# Redesigning an antibody Fv against an Asgard Fe-S oxidoreductase

The target, an Fe-S oxidoreductase from the Asgard group: MTPFVCNHDGSCEEIRLCCTETEMTLTRKDVERIEALGYDRKDFVVRVMAGFCELRNLNGNCFFYDTKTQVCRIYEDRPEGCRYYPIIYDARRRKCIIDKDCPSGVTVTREEIRKVCHKVRKLVETLRQEAEHSESPC

The starting Fv, with its heavy and light chains each numbered sequentially: VH: QVQLVESGGGVVQPGRSLRLSCASSGFTDNTDAMHWVRQPPGKGLEWVAFILDDRNKKYYSDSVKGRFTISRDNSKNTVYLQMNSLRAEDTALYYCARRNEDIPGSLLLYYWGQGTLVTVSS VL: EIVLTQSPSSLSASVQDRVTITCRASQVIFSMLAWFQQKPGKAPKLLIYAADTLASGVPSRFRGSGSGTDFTLTISSLQPEDFATYYCQQYNILPPTFGGGTKVDIK

This is the structural model for those sequences.
Amino acid sequence: MTPFVCNHDGSCEEIRLCCTETEMTLTRKDVERIEALGYDRKDFVVRVMAGFCELRNLNGNCFFYDTKTQVCRIYEDRPEGCRYYPIIYDARRRKCIIDKDCPSGVTVTREEIRKVCHKVRKLVETLRQEAEHSESPC
Amino acid sequence: QVQLVESGGGVVQPGRSLRLSCASSGFTDNTDAMHWVRQPPGKGLEWVAFILDDRNKKYYSDSVKGRFTISRDNSKNTVYLQMNSLRAEDTALYYCARRNEDIPGSLLLYYWGQGTLVTVSS
Amino acid sequence: EIVLTQSPSSLSASVQDRVTITCRASQVIFSMLAWFQQKPGKAPKLLIYAADTLASGVPSRFRGSGSGTDFTLTISSLQPEDFATYYCQQYNILPPTFGGGTKVDIK
Repeated sequence: MTPFVCNHDGSCEEIRLCCTETEMTLTRKDVERIEALGYDRKDFVVRVMAGFCELRNLNGNCFFYDTKTQVCRIYEDRPEGCRYYPIIYDARRRKCIIDKDCPSGVTVTREEIRKVCHKVRKLVETLRQEAEHSESPC
Repeated sequence: QVQLVESGGGVVQPGRSLRLSCASSGFTDNTDAMHWVRQPPGKGLEWVAFILDDRNKKYYSDSVKGRFTISRDNSKNTVYLQMNSLRAEDTALYYCARRNEDIPGSLLLYYWGQGTLVTVSS
Repeated sequence: EIVLTQSPSSLSASVQDRVTITCRASQVIFSMLAWFQQKPGKAPKLLIYAADTLASGVPSRFRGSGSGTDFTLTISSLQPEDFATYYCQQYNILPPTFGGGTKVDIK
């Protein structure tokens, strides 16, 4: 089983759910990397509960999703969580799982999850520390 | 009622310095992205520098990097361009420009001032 | 950095003519293209943003189209006040860059 890679090269027939009604939490480093492209965080970051910050949606789509060309405008610089999606962390079960909303998630193997999970756990810890210490980018 | 007014242009010799000012009024967010753009006489537009917000995010074109410094004084609603080591090719009409608060895109140059002329000649 | 190539560099036209100006980007800029009008002695004025969206107060005879790398500004019926120089600008990534301009002169 090859590692799962999601891209918007026109090969996916389904709606890009990760780019619609997005709930992608952002680290400080995510925001700073995207600002280096010339974007203003006020345009693409929203504050949500508990001190966390998420990607803004515009008309039901991720701010960076270009509906005319059907791709992410910042794919190479996308948030860290977007790089691991559909692998996400389930805090209750204390393990990495596949987001059921991703149509391509069925192609992700347990081995692929295990390889990425340490990165996902580290990301979650970074997000919690930033929110707890008022260091979040919103 | 929004307004951008540049000042500080003039005639200087190569190697000298000038400081340009851009005073803004009528905007709700005085920390929003501000740009300098220049236009040599009879030529096209060239982006110079950009200050994104009050968090010290500043960007420069390669042609001015290391010689020009953009800065902001939010208490005066003014953005500055400190131009050091001026060269003849820096001769241009210098505009400040700003995004629209309601339209996404910090690099979209929606509002423009009238420009201030900088002439660098021996 | 992204190079924008405008065509033509100049043209002559009569009032009520249809005028078409093109802008080609050296790499994909999606729909992040703006069009400006500049008259002598004046600052540029935004006409179109997001490739095809009219800025506030701009007459509907101005129309933008395209995405990706190829973009077009069309003036459907040229008016006396439209004789000016037109610039495209990409605002997708730093540094923002401009096309070389298209001067529209009265015939």

All structures and effects on binding described here are computed estimates, and none has been tested by experiment.

## Step 1: Serine in place of light Asp52

Serine in place of light Asp52, in CDR-L2, left predicted affinity essentially unchanged. The aspartate had formed a salt bridge with target Lys68, whereas the neutral serine only grazed the lysine. That charge pair apparently added little, as often happens when water competes for both partners. The starting design remained the incumbent.

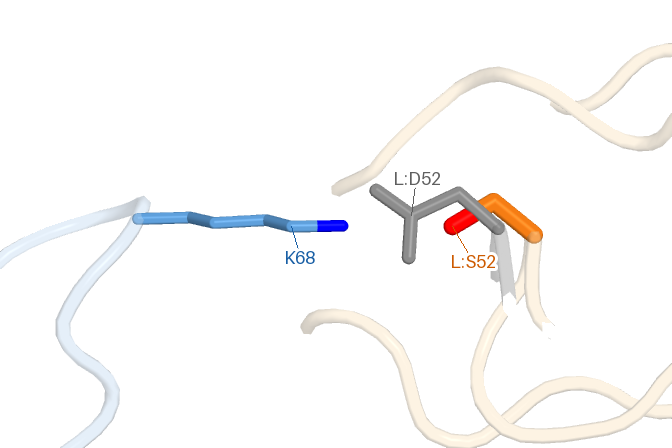
Serine (orange) in place of light Asp52 (gray), with target Lys68 in blue. Throughout, dashed lines are the polar contacts of just the one model drawn; only those that persist from model to model count as bonds in the text.

## Step 2: Glycine in place of heavy Ser106

Putting glycine in place of heavy Ser106, in CDR-H3, caused a large predicted loss. The serine had hydrogen-bonded to the backbone of target Gly38. Glycine has no hydroxyl to offer and makes a loop more flexible, and either could have mattered. The variant could not be placed reliably on the target, however, so both explanations remain conjecture.

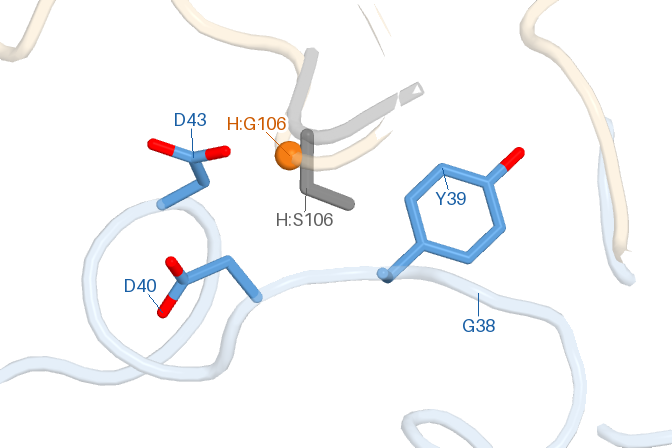
Glycine in place of heavy Ser106, with target Gly38, Tyr39, Asp40 and Asp43.

## Step 3: Glutamine in place of light Asn92

With glutamine in place of light Asn92, in CDR-L3, the design came out ahead in the prediction and became the incumbent. The asparagine had engaged target Tyr39 through a hydrogen bond from its own backbone. Glutamine kept that bond, added hydrogen bonds to the side chains of target Tyr39 and Arg73, and bonded to the arginine's backbone while resting against that residue. Next door, light Ile93 settled against target Leu37.

Glutamine carries the same amide as asparagine on a stalk one carbon longer. The extra reach probably brought it within range of these polar partners.

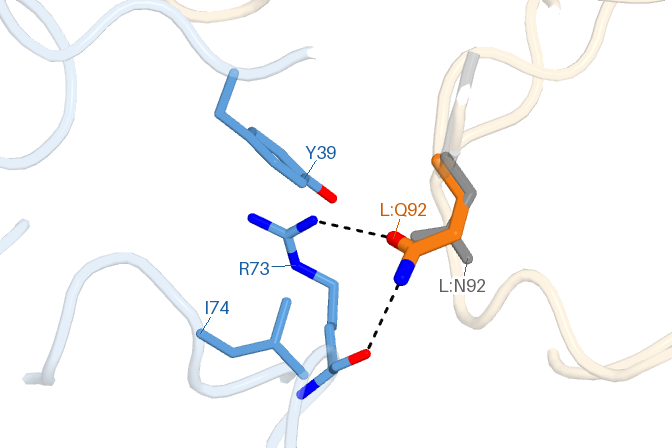
Glutamine in place of light Asn92, with target Tyr39, Arg73 and Ile74.

## Step 4: Asparagine in place of light Ser31

Asparagine in place of light Ser31, in CDR-L1, finished about level in the prediction and was not kept. The serine's hydrogen bond to target Asp66 disappeared, and the asparagine found no lasting partner. Salt bridges from heavy Lys57 to target Glu35 and from light Asp52 to target Lys68 also dropped out, suggesting that these polar contacts were dispensable.

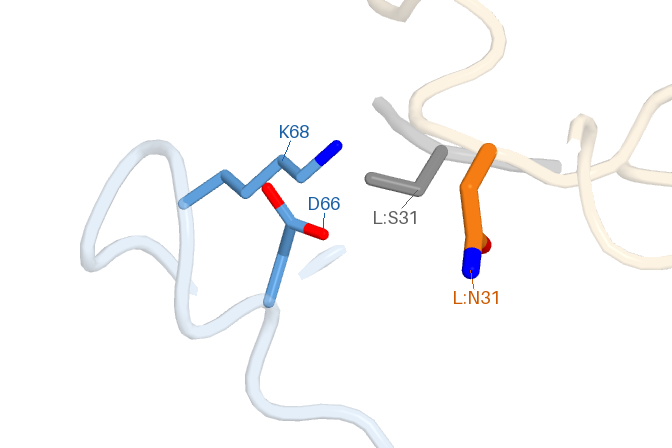
Asparagine in place of light Ser31, with target Asp66 and Lys68.

## Step 5: Asparagine in place of heavy Lys57, tyrosine in place of light Gln92

This step paired asparagine in place of heavy Lys57, in CDR-H2, with tyrosine in place of light Gln92. Expected affinity hardly moved, so the incumbent stayed. The asparagine gave up the lysine's salt bridge to target Glu35. The tyrosine lost glutamine's bonds to the target's side chains but preserved the hydrogen bonds from its own backbone to target Tyr39 and to the backbone of target Arg73. Light Ser31, Asp52 and Ile93 also lost contacts.

Glutamine and tyrosine both reached the Arg73 backbone, which the original light Asn92 had not. That bond may be the useful feature, although the paired replacement leaves room for offsetting effects.

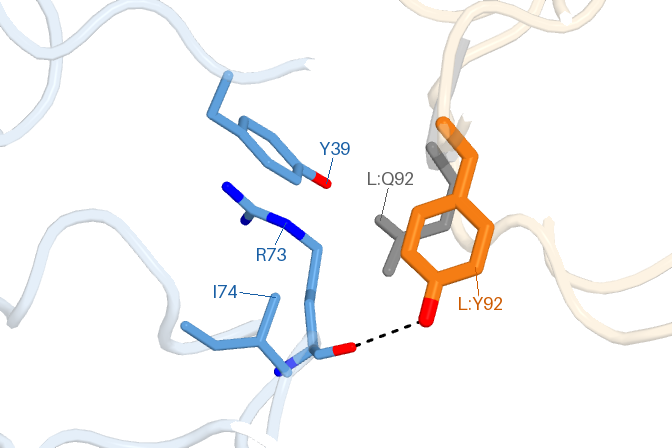
Tyrosine in place of light Gln92, with target Tyr39, Arg73 and Ile74.

## Step 6: Methionine in place of heavy Leu52, glycine in place of heavy Asp53

Methionine in place of heavy Leu52 and glycine in place of heavy Asp53, neighbors in CDR-H2, together gave a predicted gain. Both joined light Gln92 in the new incumbent. Just before this step, the leucine had leaned on target Asp40 alone; the longer, more flexible methionine lay across target Glu35, Tyr39 and Asp40. Heavy Asp53 had held no stable contact, and the glycine only brushed target Asp40. Heavy Arg99, in CDR-H3, lost its salt bridge to that same residue.

Broader packing may have helped, as may removing a negative charge near an acidic patch. Neither replacement was tried alone, so the credit belongs to the pair.

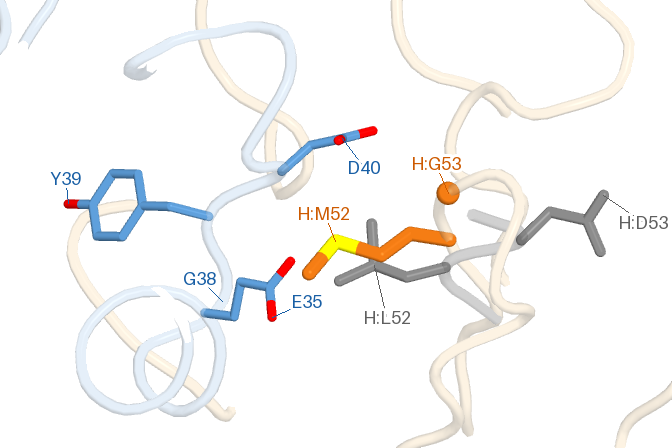
Methionine and glycine in place of heavy Leu52 and Asp53, with target Glu35, Gly38, Tyr39 and Asp40.

## Step 7: Proline in place of heavy Ser106

Proline in place of heavy Ser106 made the antibody much less likely to bind, by the model. The ring pressed against target Tyr39, but the hydrogen bond to the backbone of target Gly38 was gone. Proline cannot donate a hydrogen bond and restricts the shape of a loop, and its new packing apparently could not make up the difference.

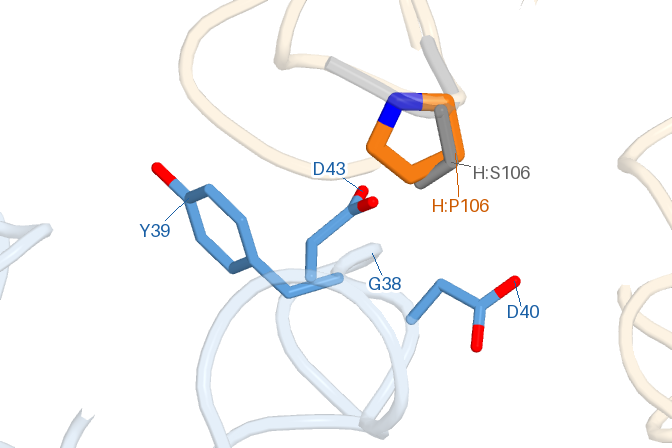
Proline in place of heavy Ser106, with target Gly38, Tyr39, Asp40 and Asp43.

## Step 8: Glutamate in place of light Gln92, tryptophan in place of light Ile93

Glutamate in place of light Gln92, combined with tryptophan in place of light Ile93, was expected to reduce affinity sharply. The glutamate made a salt bridge with target Arg73 and a side-chain hydrogen bond to target Tyr39, yet lost the backbone-mediated bonds to both. The bulky tryptophan gave up isoleucine's contact with target Leu37 and scarcely reached Arg73.

Heavy Tyr59, heavy Leu107 and light Ser31 lost contacts too, although heavy Arg99 regained its bridge to target Asp40. Complementary charges seemingly could not rescue a poorer fit, whichever replacement caused it.

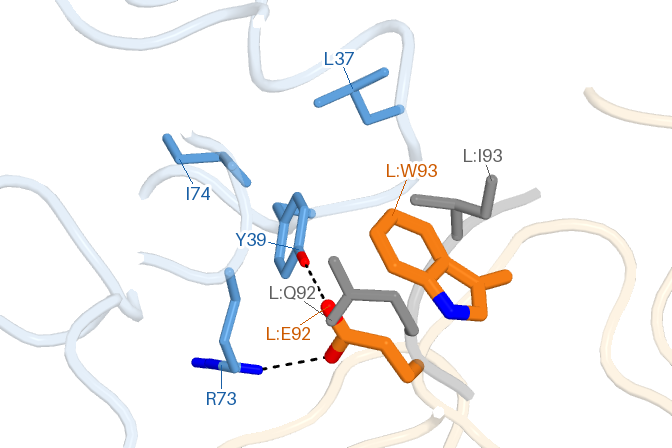
Glutamate and tryptophan in place of light Gln92 and Ile93, with target Leu37, Tyr39, Arg73 and Ile74.

## Step 9: Serine in place of heavy Thr31, proline in place of heavy Ser106

A design with serine in place of heavy Thr31, in CDR-H1, and proline in place of heavy Ser106 came out behind in the prediction. The threonine's hydrogen bond to target Lys42 vanished, and proline again traded the bond to target Gly38 for packing, now against Tyr39 and Asp40. Heavy Tyr59 released the backbone of target Glu35, while heavy Arg99 recovered its bridge to target Asp40. The contacts do not clearly explain why the loss was smaller than with proline alone.

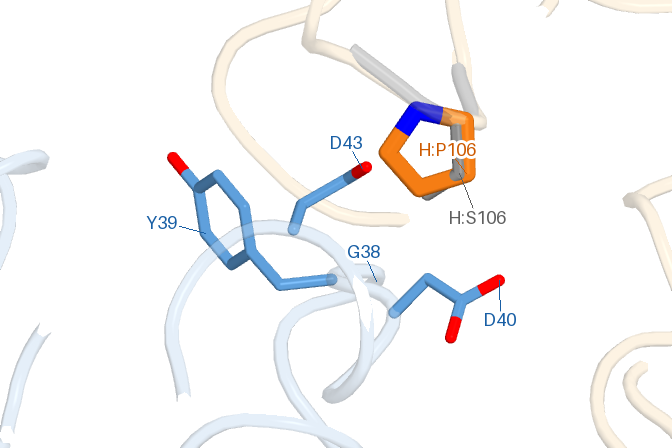
Proline in place of heavy Ser106, shown beside target Gly38, Tyr39, Asp40 and Asp43.

## Step 10: Proline in place of heavy Ser106, phenylalanine in place of light Leu94

Combining proline in place of heavy Ser106 with phenylalanine in place of light Leu94, in CDR-L3, brought a large predicted loss. Proline once more met target Tyr39 without bonding to Gly38. Phenylalanine retained the backbone-to-backbone hydrogen bond with target Leu37 but lost leucine's packing against Leu37 and Gly38. Heavy Tyr59 also drew away from target Ala36, and light Ser67, in the framework, from target Lys68. Since proline alone had fared similarly, the phenylalanine's share is unknown.

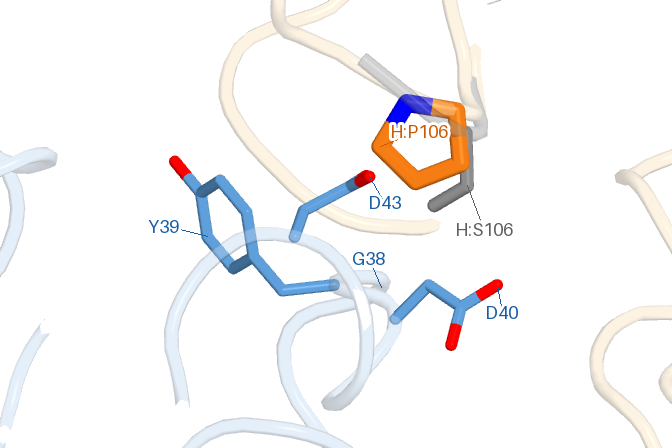
Proline in place of heavy Ser106, with target Gly38, Tyr39, Asp40 and Asp43 in view.

## Step 11: Aspartates in place of heavy Tyr59 and light Tyr91

Aspartates in place of heavy Tyr59, in CDR-H2, and light Tyr91, in CDR-L3, left the design less likely to bind, by the model. The heavy tyrosine had hydrogen-bonded to the backbone of target Glu35 and rested on Ala36; the short aspartate did neither. The light tyrosine had no persistent target contact, and its successor only skimmed target Tyr39. Heavy Ser106 also lost its bond to target Gly38, and light Leu94 its packing against target Leu37. Lost aromatic bulk and added negative charge near an acidic surface are both plausible causes.

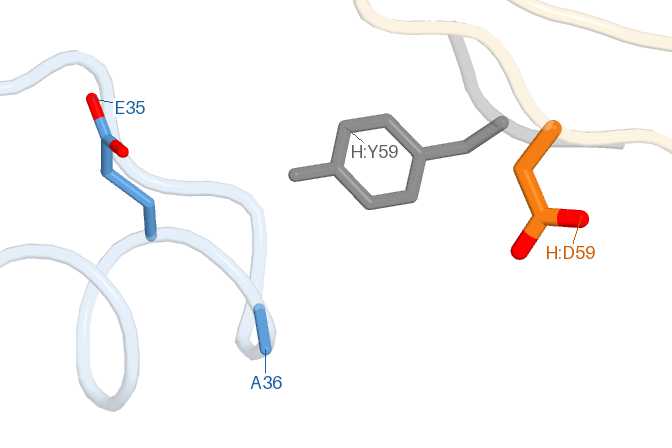
Aspartate in place of heavy Tyr59, with target Glu35 and Ala36.

## Step 12: Glutamate in place of heavy Asp32, methionine in place of light Ile93

Glutamate in place of heavy Asp32, in CDR-H1, and methionine in place of light Ile93 were together expected to reduce affinity. Like the aspartate, the glutamate bridged to target Lys42 while sitting near the like charge of target Asp40. The methionine largely lost contact with target Leu37, and light Ser67 parted from target Lys68. Weaker packing at Leu37 is the more visible explanation, but the longer acid cannot be ruled out.

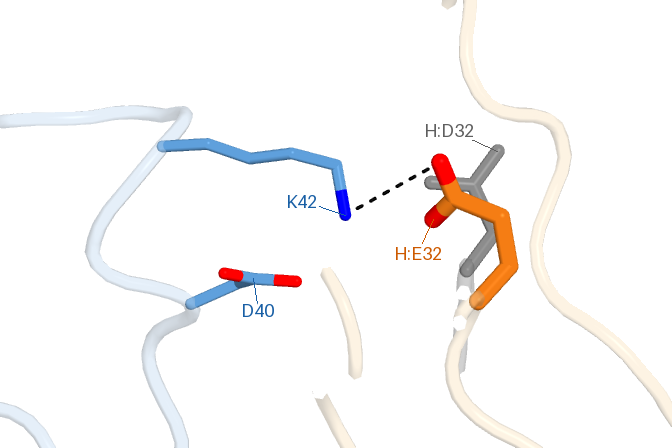
Glutamate in place of heavy Asp32, with target Asp40 and Lys42.

## Step 13: Histidine in place of light Gln92, aspartate in place of light Leu94

With histidine in place of light Gln92 and aspartate in place of light Leu94, the design fell far behind in the prediction. Both positions kept the hydrogen bonds made by their own backbones. Histidine, though, merely lay against target Arg73, without glutamine's side-chain bonds, and aspartate lost the packing against target Leu37 and Gly38. Heavy Tyr59 and light Phe30 and Ser67 shed contacts as well. A charged group probably suits the nonpolar Leu37 patch poorly, but its effect was not separated from the histidine's.

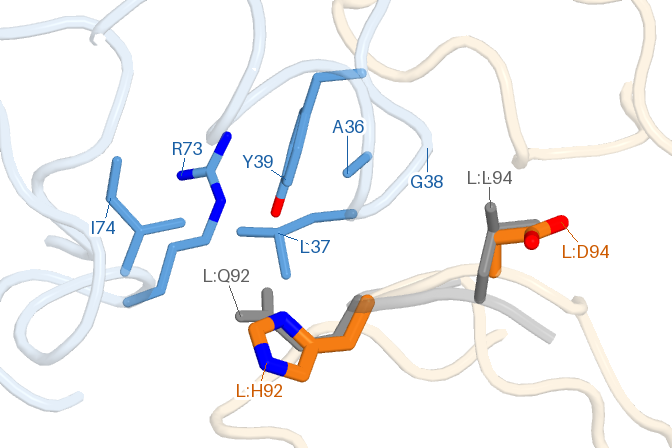
Histidine and aspartate in place of light Gln92 and Leu94, with target residues including Leu37, Gly38, Tyr39 and Arg73.

## Step 14: Asparagine in place of light Thr53

Asparagine in place of light Thr53, in CDR-L2, made no appreciable difference to predicted affinity, and the incumbent stood. Neither side chain engaged the target consistently, which fits a position outside the main binding surface. Heavy Met52 picked up contact with target Gly38 without evident benefit.

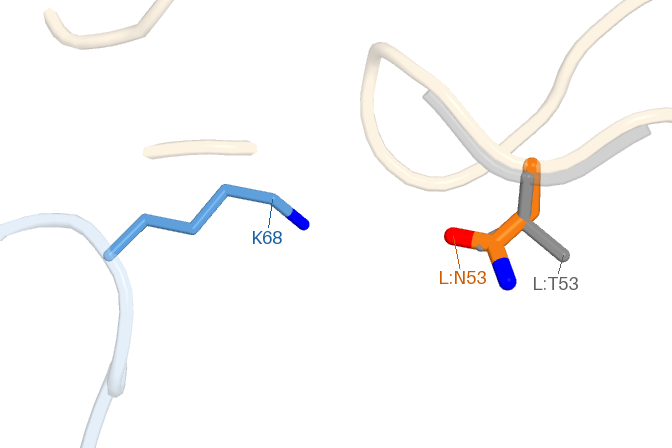
Asparagine in place of light Thr53, with target Lys68.

## The final design

The best design was the incumbent from step 6, carrying light Gln92, heavy Met52 and heavy Gly53. It came out far ahead of the start in the prediction, with moderate confidence in its modeled interface.

Its sequence: VH: QVQLVESGGGVVQPGRSLRLSCASSGFTDNTDAMHWVRQPPGKGLEWVAFIMGDRNKKYYSDSVKGRFTISRDNSKNTVYLQMNSLRAEDTALYYCARRNEDIPGSLLLYYWGQGTLVTVSS VL: EIVLTQSPSSLSASVQDRVTITCRASQVIFSMLAWFQQKPGKAPKLLIYAADTLASGVPSRFRGSGSGTDFTLTISSLQPEDFATYYCQQYQILPPTFGGGTKVDIK

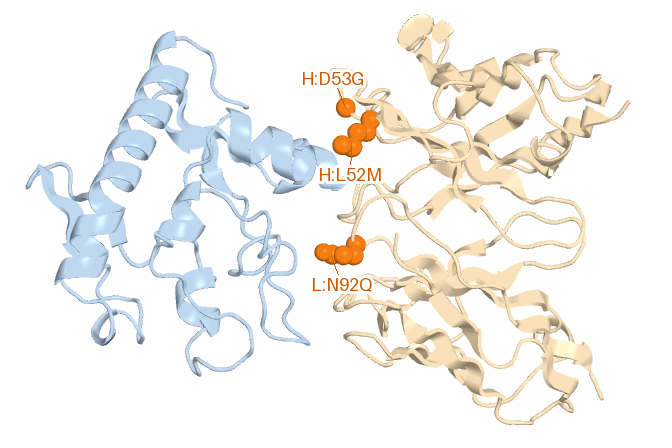
The final complex, with the target in pale blue, the antibody in pale orange and the side chains that differ from the start as orange spheres.

## What this target wants from a binder

The predictions favor a close fit along target Glu35 to Asp40 and at Arg73, with hydrogen bonds to the target's backbone. The clearest preference is for a small hydrogen-bond donor, serine, at heavy position 106, facing target Gly38. At light position 92, they favor a neutral polar side chain that reaches the backbone of target Arg73, as glutamine did and tyrosine also managed.

Evidence from paired replacements points to branched nonpolar residues at light positions 93 and 94 against target Leu37, tyrosine at heavy position 59 against target Glu35 and Ala36, and methionine with glycine at heavy positions 52 and 53. In the final model, heavy Asp29 and Asp32 also paired with target Lys42, heavy Arg99 with target Asp43, and light Phe30 and Met32 lay against target Arg73, though no step isolated their value.

The predictions argue against glycine or proline at heavy position 106. More tentatively, they disfavor new acidic residues in CDR-L3 or at heavy position 59, and large aromatics at light positions 93 and 94. Polar replacements at light positions 31, 52 and 53 changed little. Overall, the models favor preserving backbone hydrogen bonds and snug packing over adding salt bridges.